# Fitting a nanobody to a helix with mixed chemistry

A helix that mixes greasy side chains with charged ones poses a double problem: a binder has to cover the nonpolar surface without stranding polar groups away from water or a partner. Here the helix belongs to a DUF2188 domain-containing protein from Rhodanobacteraceae, and the binder is a nanobody. All structures and binding outcomes below are computed predictions, not measurements.

Target sequence: MEARDLGDTITFYLPQGSAGAEAYAVFQDRQHLGGFPTREESLQFALARAHVIRETRTVPIRLRIEDDAGVWLTRDALAEAVAADSE

Starting nanobody: EVQLVESGGGLVQPGGSLTLSCAASGFTRNSLLMAWYRQAPGKKRELVAGIFGTGTTKYMDSVKGRFTISRDNAKNSVYLQMNSLRAEDTAVYYCATFIQVGGEFGWVWGQGTLVTVSS

A model of the two together, with the target as the first chain:
Amino acid sequence: MEARDLGDTITFYLPQGSAGAEAYAVFQDRQHLGGFPTREESLQFALARAHVIRETRTVPIRLRIEDDAGVWLTRDALAEAVAADSE
Amino acid sequence: EVQLVESGGGLVQPGGSLTLSCAASGFTRNSLLMAWYRQAPGKKRELVAGIFGTGTTKYMDSVKGRFTISRDNAKNSVYLQMNSLRAEDTAVYYCATFIQVGGEFGWVWGQGTLVTVSS
Repeated sequence: MEARDLGDTITFYLPQGSAGAEAYAVFQDRQHLGGFPTREESLQFALARAHVIRETRTVPIRLRIEDDAGVWLTRDALAEAVAADSE
Repeated sequence: EVQLVESGGGLVQPGGSLTLSCAASGFTRNSLLMAWYRQAPGKKRELVAGIFGTGTTKYMDSVKGRFTISRDNAKNSVYLQMNSLRAEDTAVYYCATFIQVGGEFGWVWGQGTLVTVSS
């Protein structure tokens, strides 16, 4: 069980897009931060938010992203651009 | 190297207007988002408005309808038009850009410009 990370970790959730100009939502934990017209903008916003948070906090920050097939992928929000990490 | 220089701050009466300008120099093609942040004494720095490369904008709720962010790509500049100013808008305003270079992400910050809203 991975509960140990959930209590101290900030998680951004980026669900699969819906229709419209706010199709791609961004949540920080349970808080809705906004909707965006594209996946790329929702991702950029989440990354930008994570890097500001890092300036004042040291907790781990994760991204959970739902791709077009409905599959959730998880990565460290502050890691350099590394493809899916199997380690 | 990206450098940001803000201008346009000053003293203004409640209900007044100011336009803040931010001139970017250096390598701006890697900019993902340009933004204005502000910090009042004793408070955390907070996002005021942002503009993506696509032109999509985002505003904090308390400034919506009063402030407008815009950009001029030919001049590598971003602007914040502030209308109907209130005492609570008093802060140092920072221009900032979120960039990606070689797989690394980071913010570049200007030095800030002071806006004081007072009688």

Numbering runs sequentially along each chain, without an antibody scheme.

At the start, the binder's CDR2 loop sets Phe52 against target Phe36, Glu41, Gln44 and Phe45, while its Thr54 and Thr56 hydrogen-bond to Glu41. In CDR3, Phe98, Phe105 and Trp107 together cover target Leu47, Ala48, His51 and Val52. Each variant is compared with the baseline, the best design so far.

## F98I

What is F98I likely to do to binding? Diminish it greatly, the prediction says. Binder Phe98 rests on target Leu47, Ala48 and His51, and with isoleucine no reliable pose emerges. A shorter, branched side chain probably cannot cover the same surface.

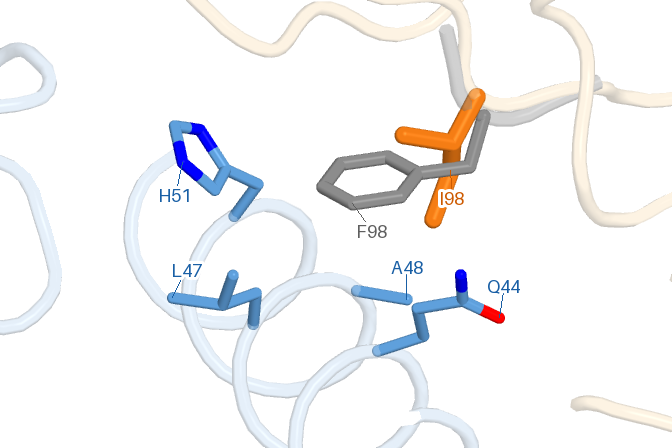
F98I overlaid on the baseline pose near target Gln44, Leu47, Ala48 and His51, with the old side chain gray, the new one orange and target residues blue. In every panel, a dashed line is a polar contact in that particular model; the discussion ignores those that don't recur across predictions.

## Q100Y

Is Q100Y a gain-of-affinity mutation? No, predicted affinity falls sharply. Gln100 in CDR3 has no consistent target partner, and the variant cannot be placed with confidence, so contacts don't explain the loss.

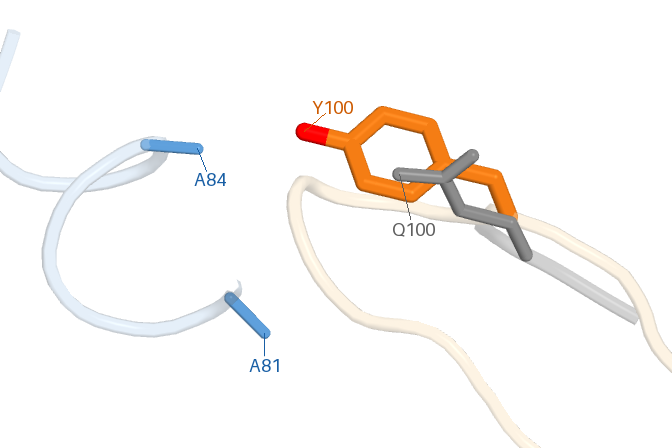
Q100Y near target Ala81 and Ala84.

## K58Q/G103R/E104Y/F105S

Would this variant bind better or worse than the baseline? Worse, as modelled. Serine removes the binder ring touching target Leu47 and His51, which may outweigh relieving the repulsion between binder Glu104 and target Glu80. With an uncertain pose and four mutations, none can be singled out.

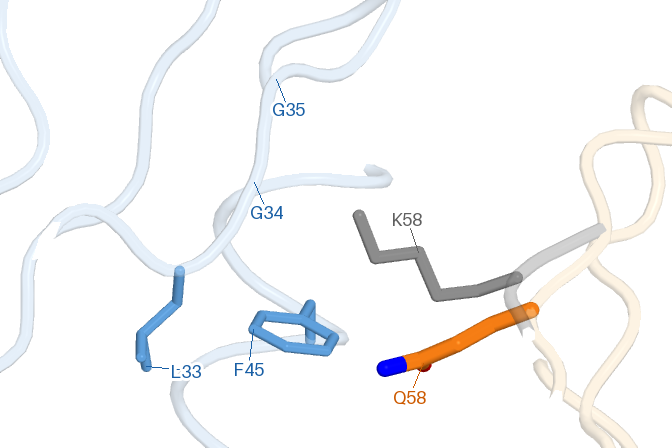
K58Q near target Leu33, Gly34, Gly35 and Phe45.

## R29S/K58A/E104D/W107H

Is this variant a stronger or weaker binder? It is predicted to be weaker, and finds no clear pose. Binder Trp107 lies across target Ala48, His51 and Val52 and hydrogen-bonds to Ala48's backbone. The smaller histidine may not do both jobs, though the other mutations could contribute.

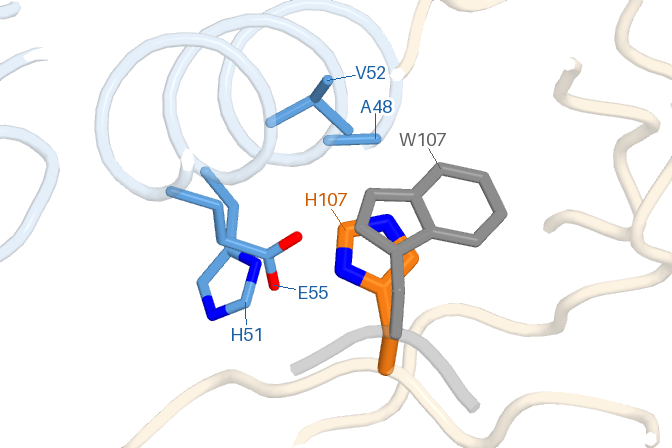
W107H near target Ala48, His51, Val52 and Glu55.

## K58H/Q100R/F105N/G106F

Were the binder to carry these mutations, how would it fare? Far worse in the prediction, with no dependable pose. Of the replaced binder residues, only Phe105 makes firm contact, so polar asparagine there is a plausible but unproven cause.

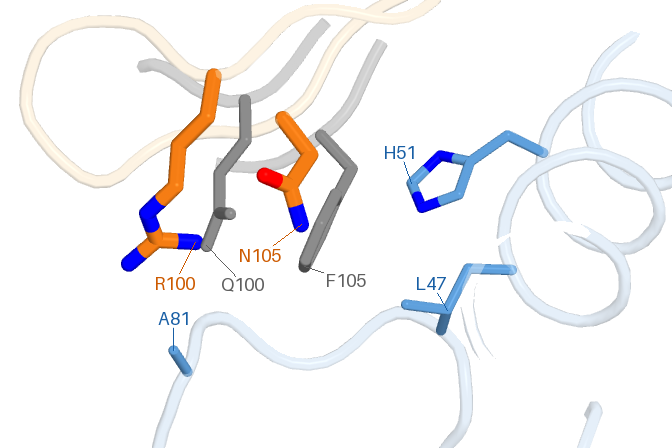
F105N and Q100R overlaid on the baseline pose near target Leu47, His51 and Ala81.

## F98L

What is F98L likely to do to binding? It is expected to diminish it. The binder shifts, and its Leu98 meets target Gln44 instead of Leu47, Ala48 and His51. New contacts form elsewhere, but binder Trp107 loses its hydrogen bond. Together with isoleucine's result, this suggests that hydrophobicity alone cannot replace the broad ring.

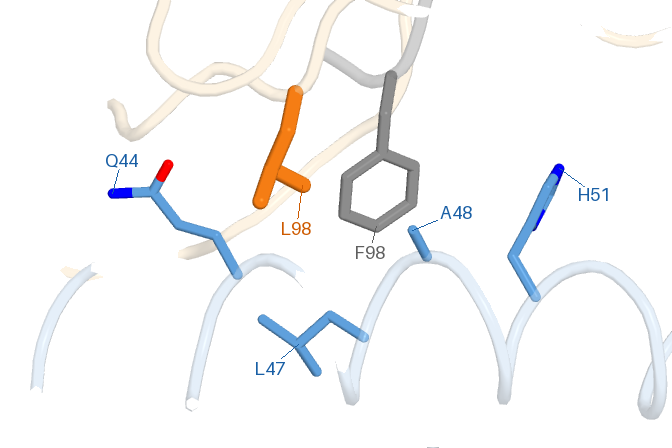
F98L near target Gln44, Leu47, Ala48 and His51.

## R29S/S31T/Q100R/G106Y

Does this combination gain affinity? No, predicted affinity is about unchanged. These CDR1 and CDR3 positions make no lasting contact before or after, and the starting design remains the baseline.

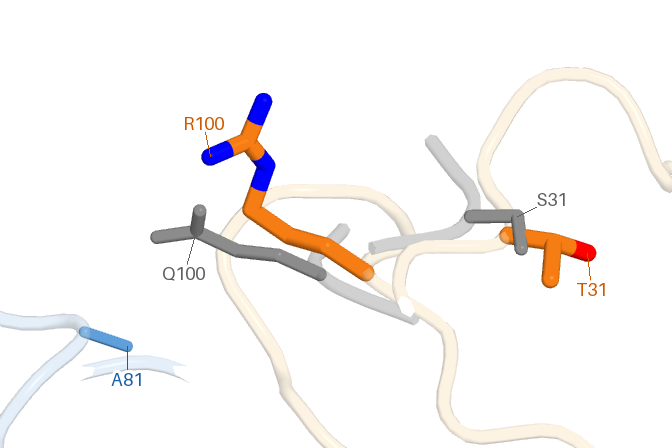
Q100R and S31T, shown with target Ala81.

## Q100R/G103Y/E104H/F105L

Would this variant bind better or worse than the baseline? Better, by prediction, and all four mutations carry forward.

Binder Arg100 forms a salt bridge with target Asp85, and E104H removes a negative charge near target Glu80, both sensible beside an acidic stretch. Binder Leu105 still covers target Leu47 and His51, adds Ala81, and hydrogen-bonds to His51 through its backbone. Binder Tyr103 only grazes the surface. Elsewhere, the binder's own Leu47 reaches target Phe45, and its Thr56 reaches target Pro37. Credit belongs to the set, especially as Q100R brought no gain in earlier combinations.

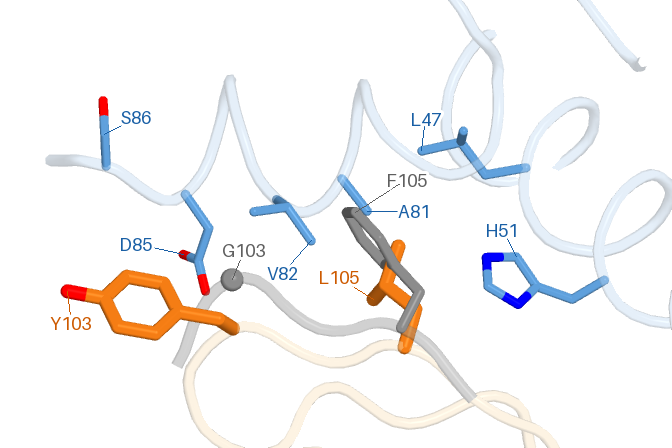
F105L and G103Y near target Leu47, His51, Ala81, Val82, Asp85 and Ser86.

## L33E

Is the L33E variant stronger or weaker than the new baseline? Much weaker in the model, with no convincing pose. Leu33 in CDR1 only brushes target Ala48, but a carboxylate may be costly beside that nonpolar spot.

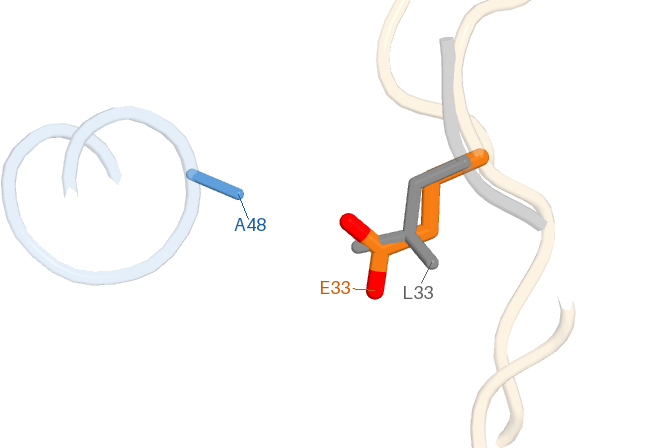
L33E overlaid on the baseline pose near target Ala48.

## F52L

Were the binder to carry F52L, how would it fare? Worse, as computed. Binder Leu52 keeps target Phe36 and Glu41 but loses Gln44 and Phe45, presumably for lack of reach. A new salt bridge from binder Arg45 to target Glu55 apparently doesn't compensate.

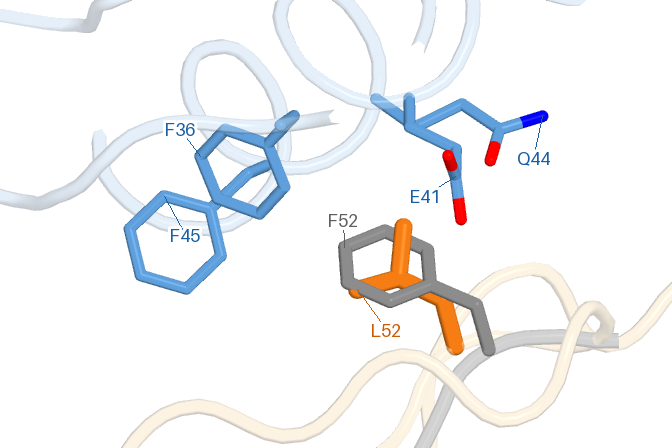
F52L near target Phe36, Glu41, Gln44 and Phe45.

## K58Y

What is K58Y likely to do to binding? It is predicted to enhance it, and joins the baseline.

Lys58 in CDR2 touches target Phe36, forms a salt bridge with Glu22 and hydrogen-bonds to Gly35's backbone. Tyrosine gives up those polar links and lies against both Phe36 and Phe45, suggesting that this aromatic patch rewards a ring more than a charge. The pose also shifts: binder Leu47 meets target Arg49, binder Tyr103 meets target Glu80, and binder Arg100 hydrogen-bonds to the backbone of target Ala83.

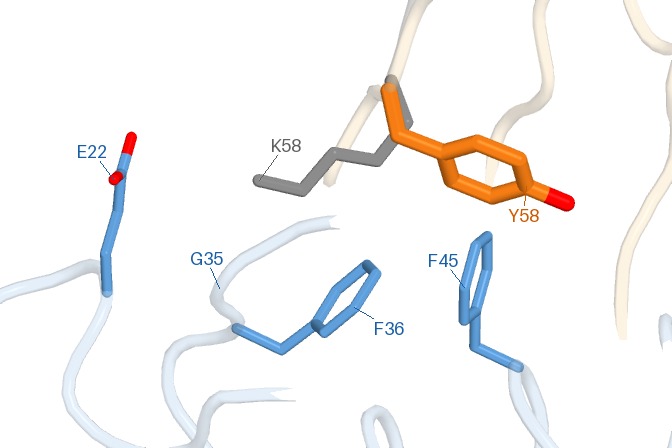
K58Y near target Glu22, Gly35, Phe36 and Phe45.

## L33E on the Tyr58 baseline

Is L33E a gain-of-affinity mutation here? No, it reduces predicted affinity. Either side chain only skims target Gln44 and Ala48, so local contacts explain little. Farther away, binder Arg100 loses its hydrogen bond to target Ala83, and binder Tyr103 leaves target Glu80.

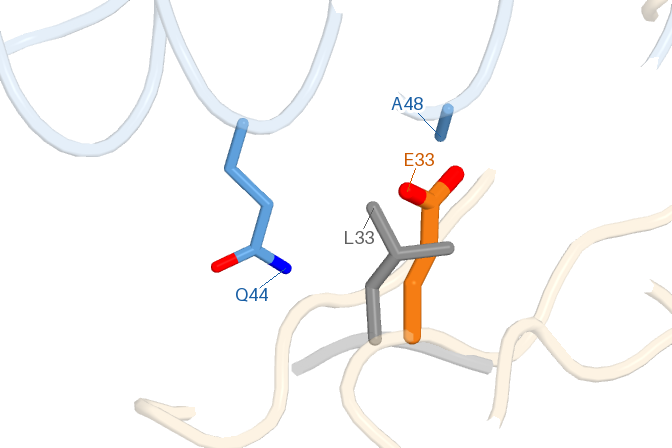
L33E near target Gln44 and Ala48.

## F52L on the Tyr58 baseline

Would F52L now bind better or worse than the baseline? Far worse, the model predicts. The pose moves, and binder residue 52 trades target Phe36, Glu41 and Phe45 for Ala48. Binder Thr56 also stops resting against target Pro37 and Glu41. The ring seems to hold CDR2 in register.

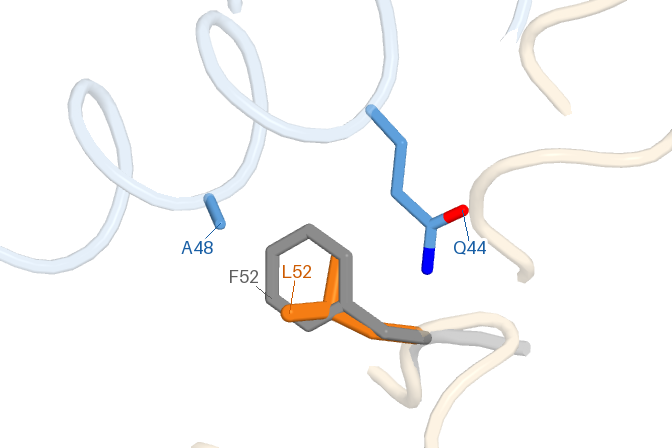
F52L near target Gln44 and Ala48, with the old binder overlaid on the new pose.

## T56S

Is the T56S variant a stronger or weaker binder? Weaker, as modelled. Serine keeps the hydrogen bond to target Glu41 but loses the snug fit against Pro37 and Glu41. Since only a methyl group is removed, threonine probably contributes shape as well as a hydroxyl.

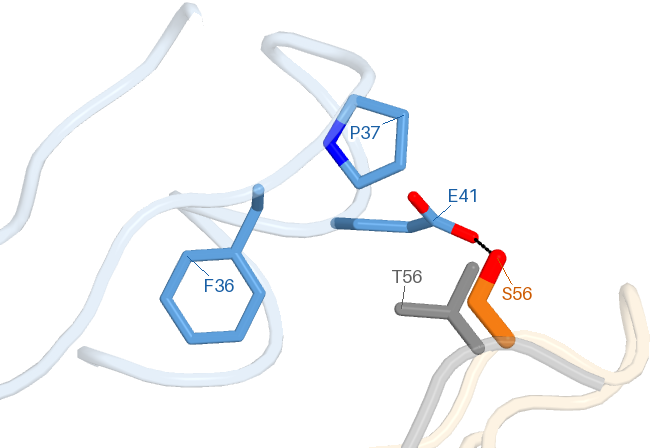
T56S near target Phe36, Pro37 and Glu41.

## Y58F/Y103G/H104E/L105F

How would a binder carrying these mutations fare? It is expected to do far worse. The pose shifts, although binder Phe58 keeps both aromatic partners and binder Phe105 still meets target Leu47 and His51. Y103G gives up contact with target Glu80 and Ala84, and H104E restores a negative charge. The CDR3 reversions look the likelier cause, but nothing is isolated.

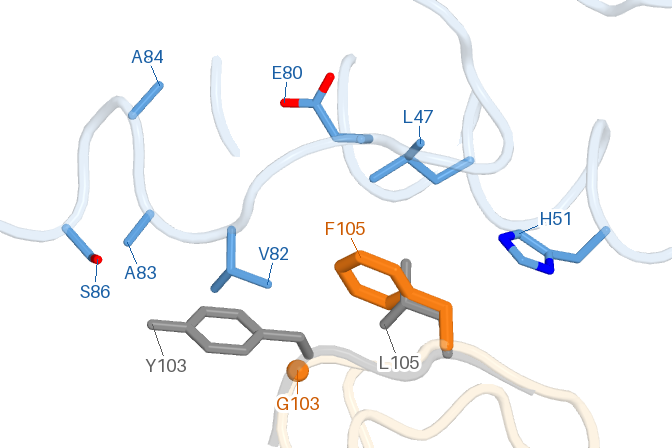
L105F and Y103G near target Leu47, His51, Glu80, Val82, Ala83 and Ala84.

## L32Y

What is L32Y likely to do to binding? Predicted binding drops steeply. Leu32 in CDR1 sits against target Gln44, whereas tyrosine finds no stable partner, perhaps because it is too bulky. Binder Leu105 also loses target His51.

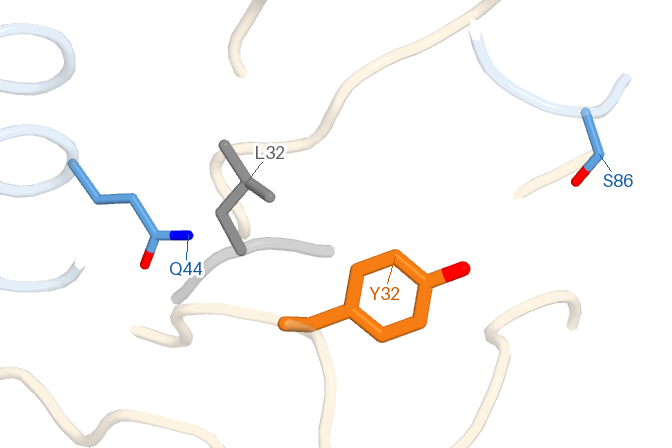
L32Y, shown with target Gln44 and Ser86.

## Y58A/H104D/L105F/W107H

Does this combination gain affinity? No, computed affinity is far lower, and the pose is unresolved. The binder loses its Tyr58 and Trp107 contact surfaces and adds an acid toward an acidic stretch. Any of the changes could contribute.

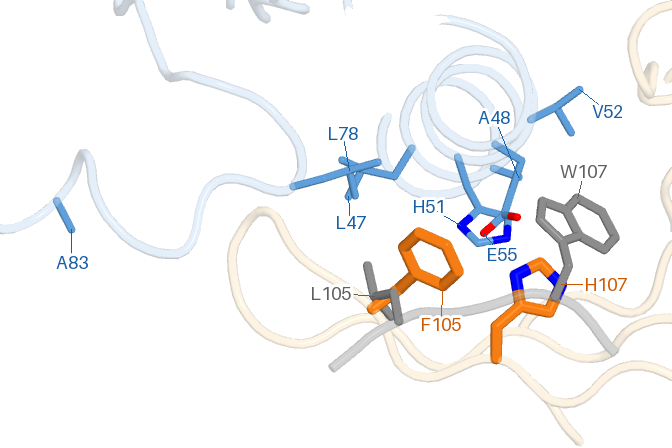
L105F and W107H near target Leu47, Ala48, His51, Val52, Glu55, Leu78 and Ala83.

## The resulting design

The best design carries K58Y/Q100R/G103Y/E104H/F105L. It is predicted to bind far better than the start, with moderate confidence in the modelled interface.

Final sequence: EVQLVESGGGLVQPGGSLTLSCAASGFTRNSLLMAWYRQAPGKKRELVAGIFGTGTTYYMDSVKGRFTISRDNAKNSVYLQMNSLRAEDTAVYYCATFIRVGYHLGWVWGQGTLVTVSS

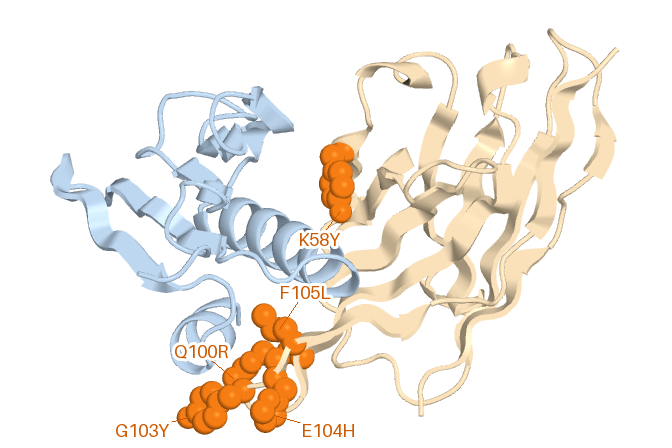
The final complex, with the target pale blue, the binder pale orange and side chains that differ from the start as orange spheres.

## What this target wants from a binder

The predictions favor broad rings over two nonpolar patches. Binder Phe52 and Tyr58 cover target Phe36 and Phe45. Binder Phe98 and Trp107, with Leu105 alongside, cover target Leu47, Ala48, His51 and Val52. Single mutations support the rings at 52, 58 and 98, while the evidence for 105 and 107 comes from combinations.

For the acidic surroundings, they favor hydrogen-bond donors and complementary charge. Binder Thr54 and Thr56 serve target Glu41, with threonine preferred over serine at 56, and binder Trp109 serves target Glu55. The favored CDR3 drops Glu104 and carries Tyr103 and Arg100, whose final salt bridge is with target Glu87.

In the binder, the predictions argue against aliphatic replacements at 52 or 98, glutamate at 33 and tyrosine at 32. More tentatively, they discourage small polar residues at 105 and histidine at 107.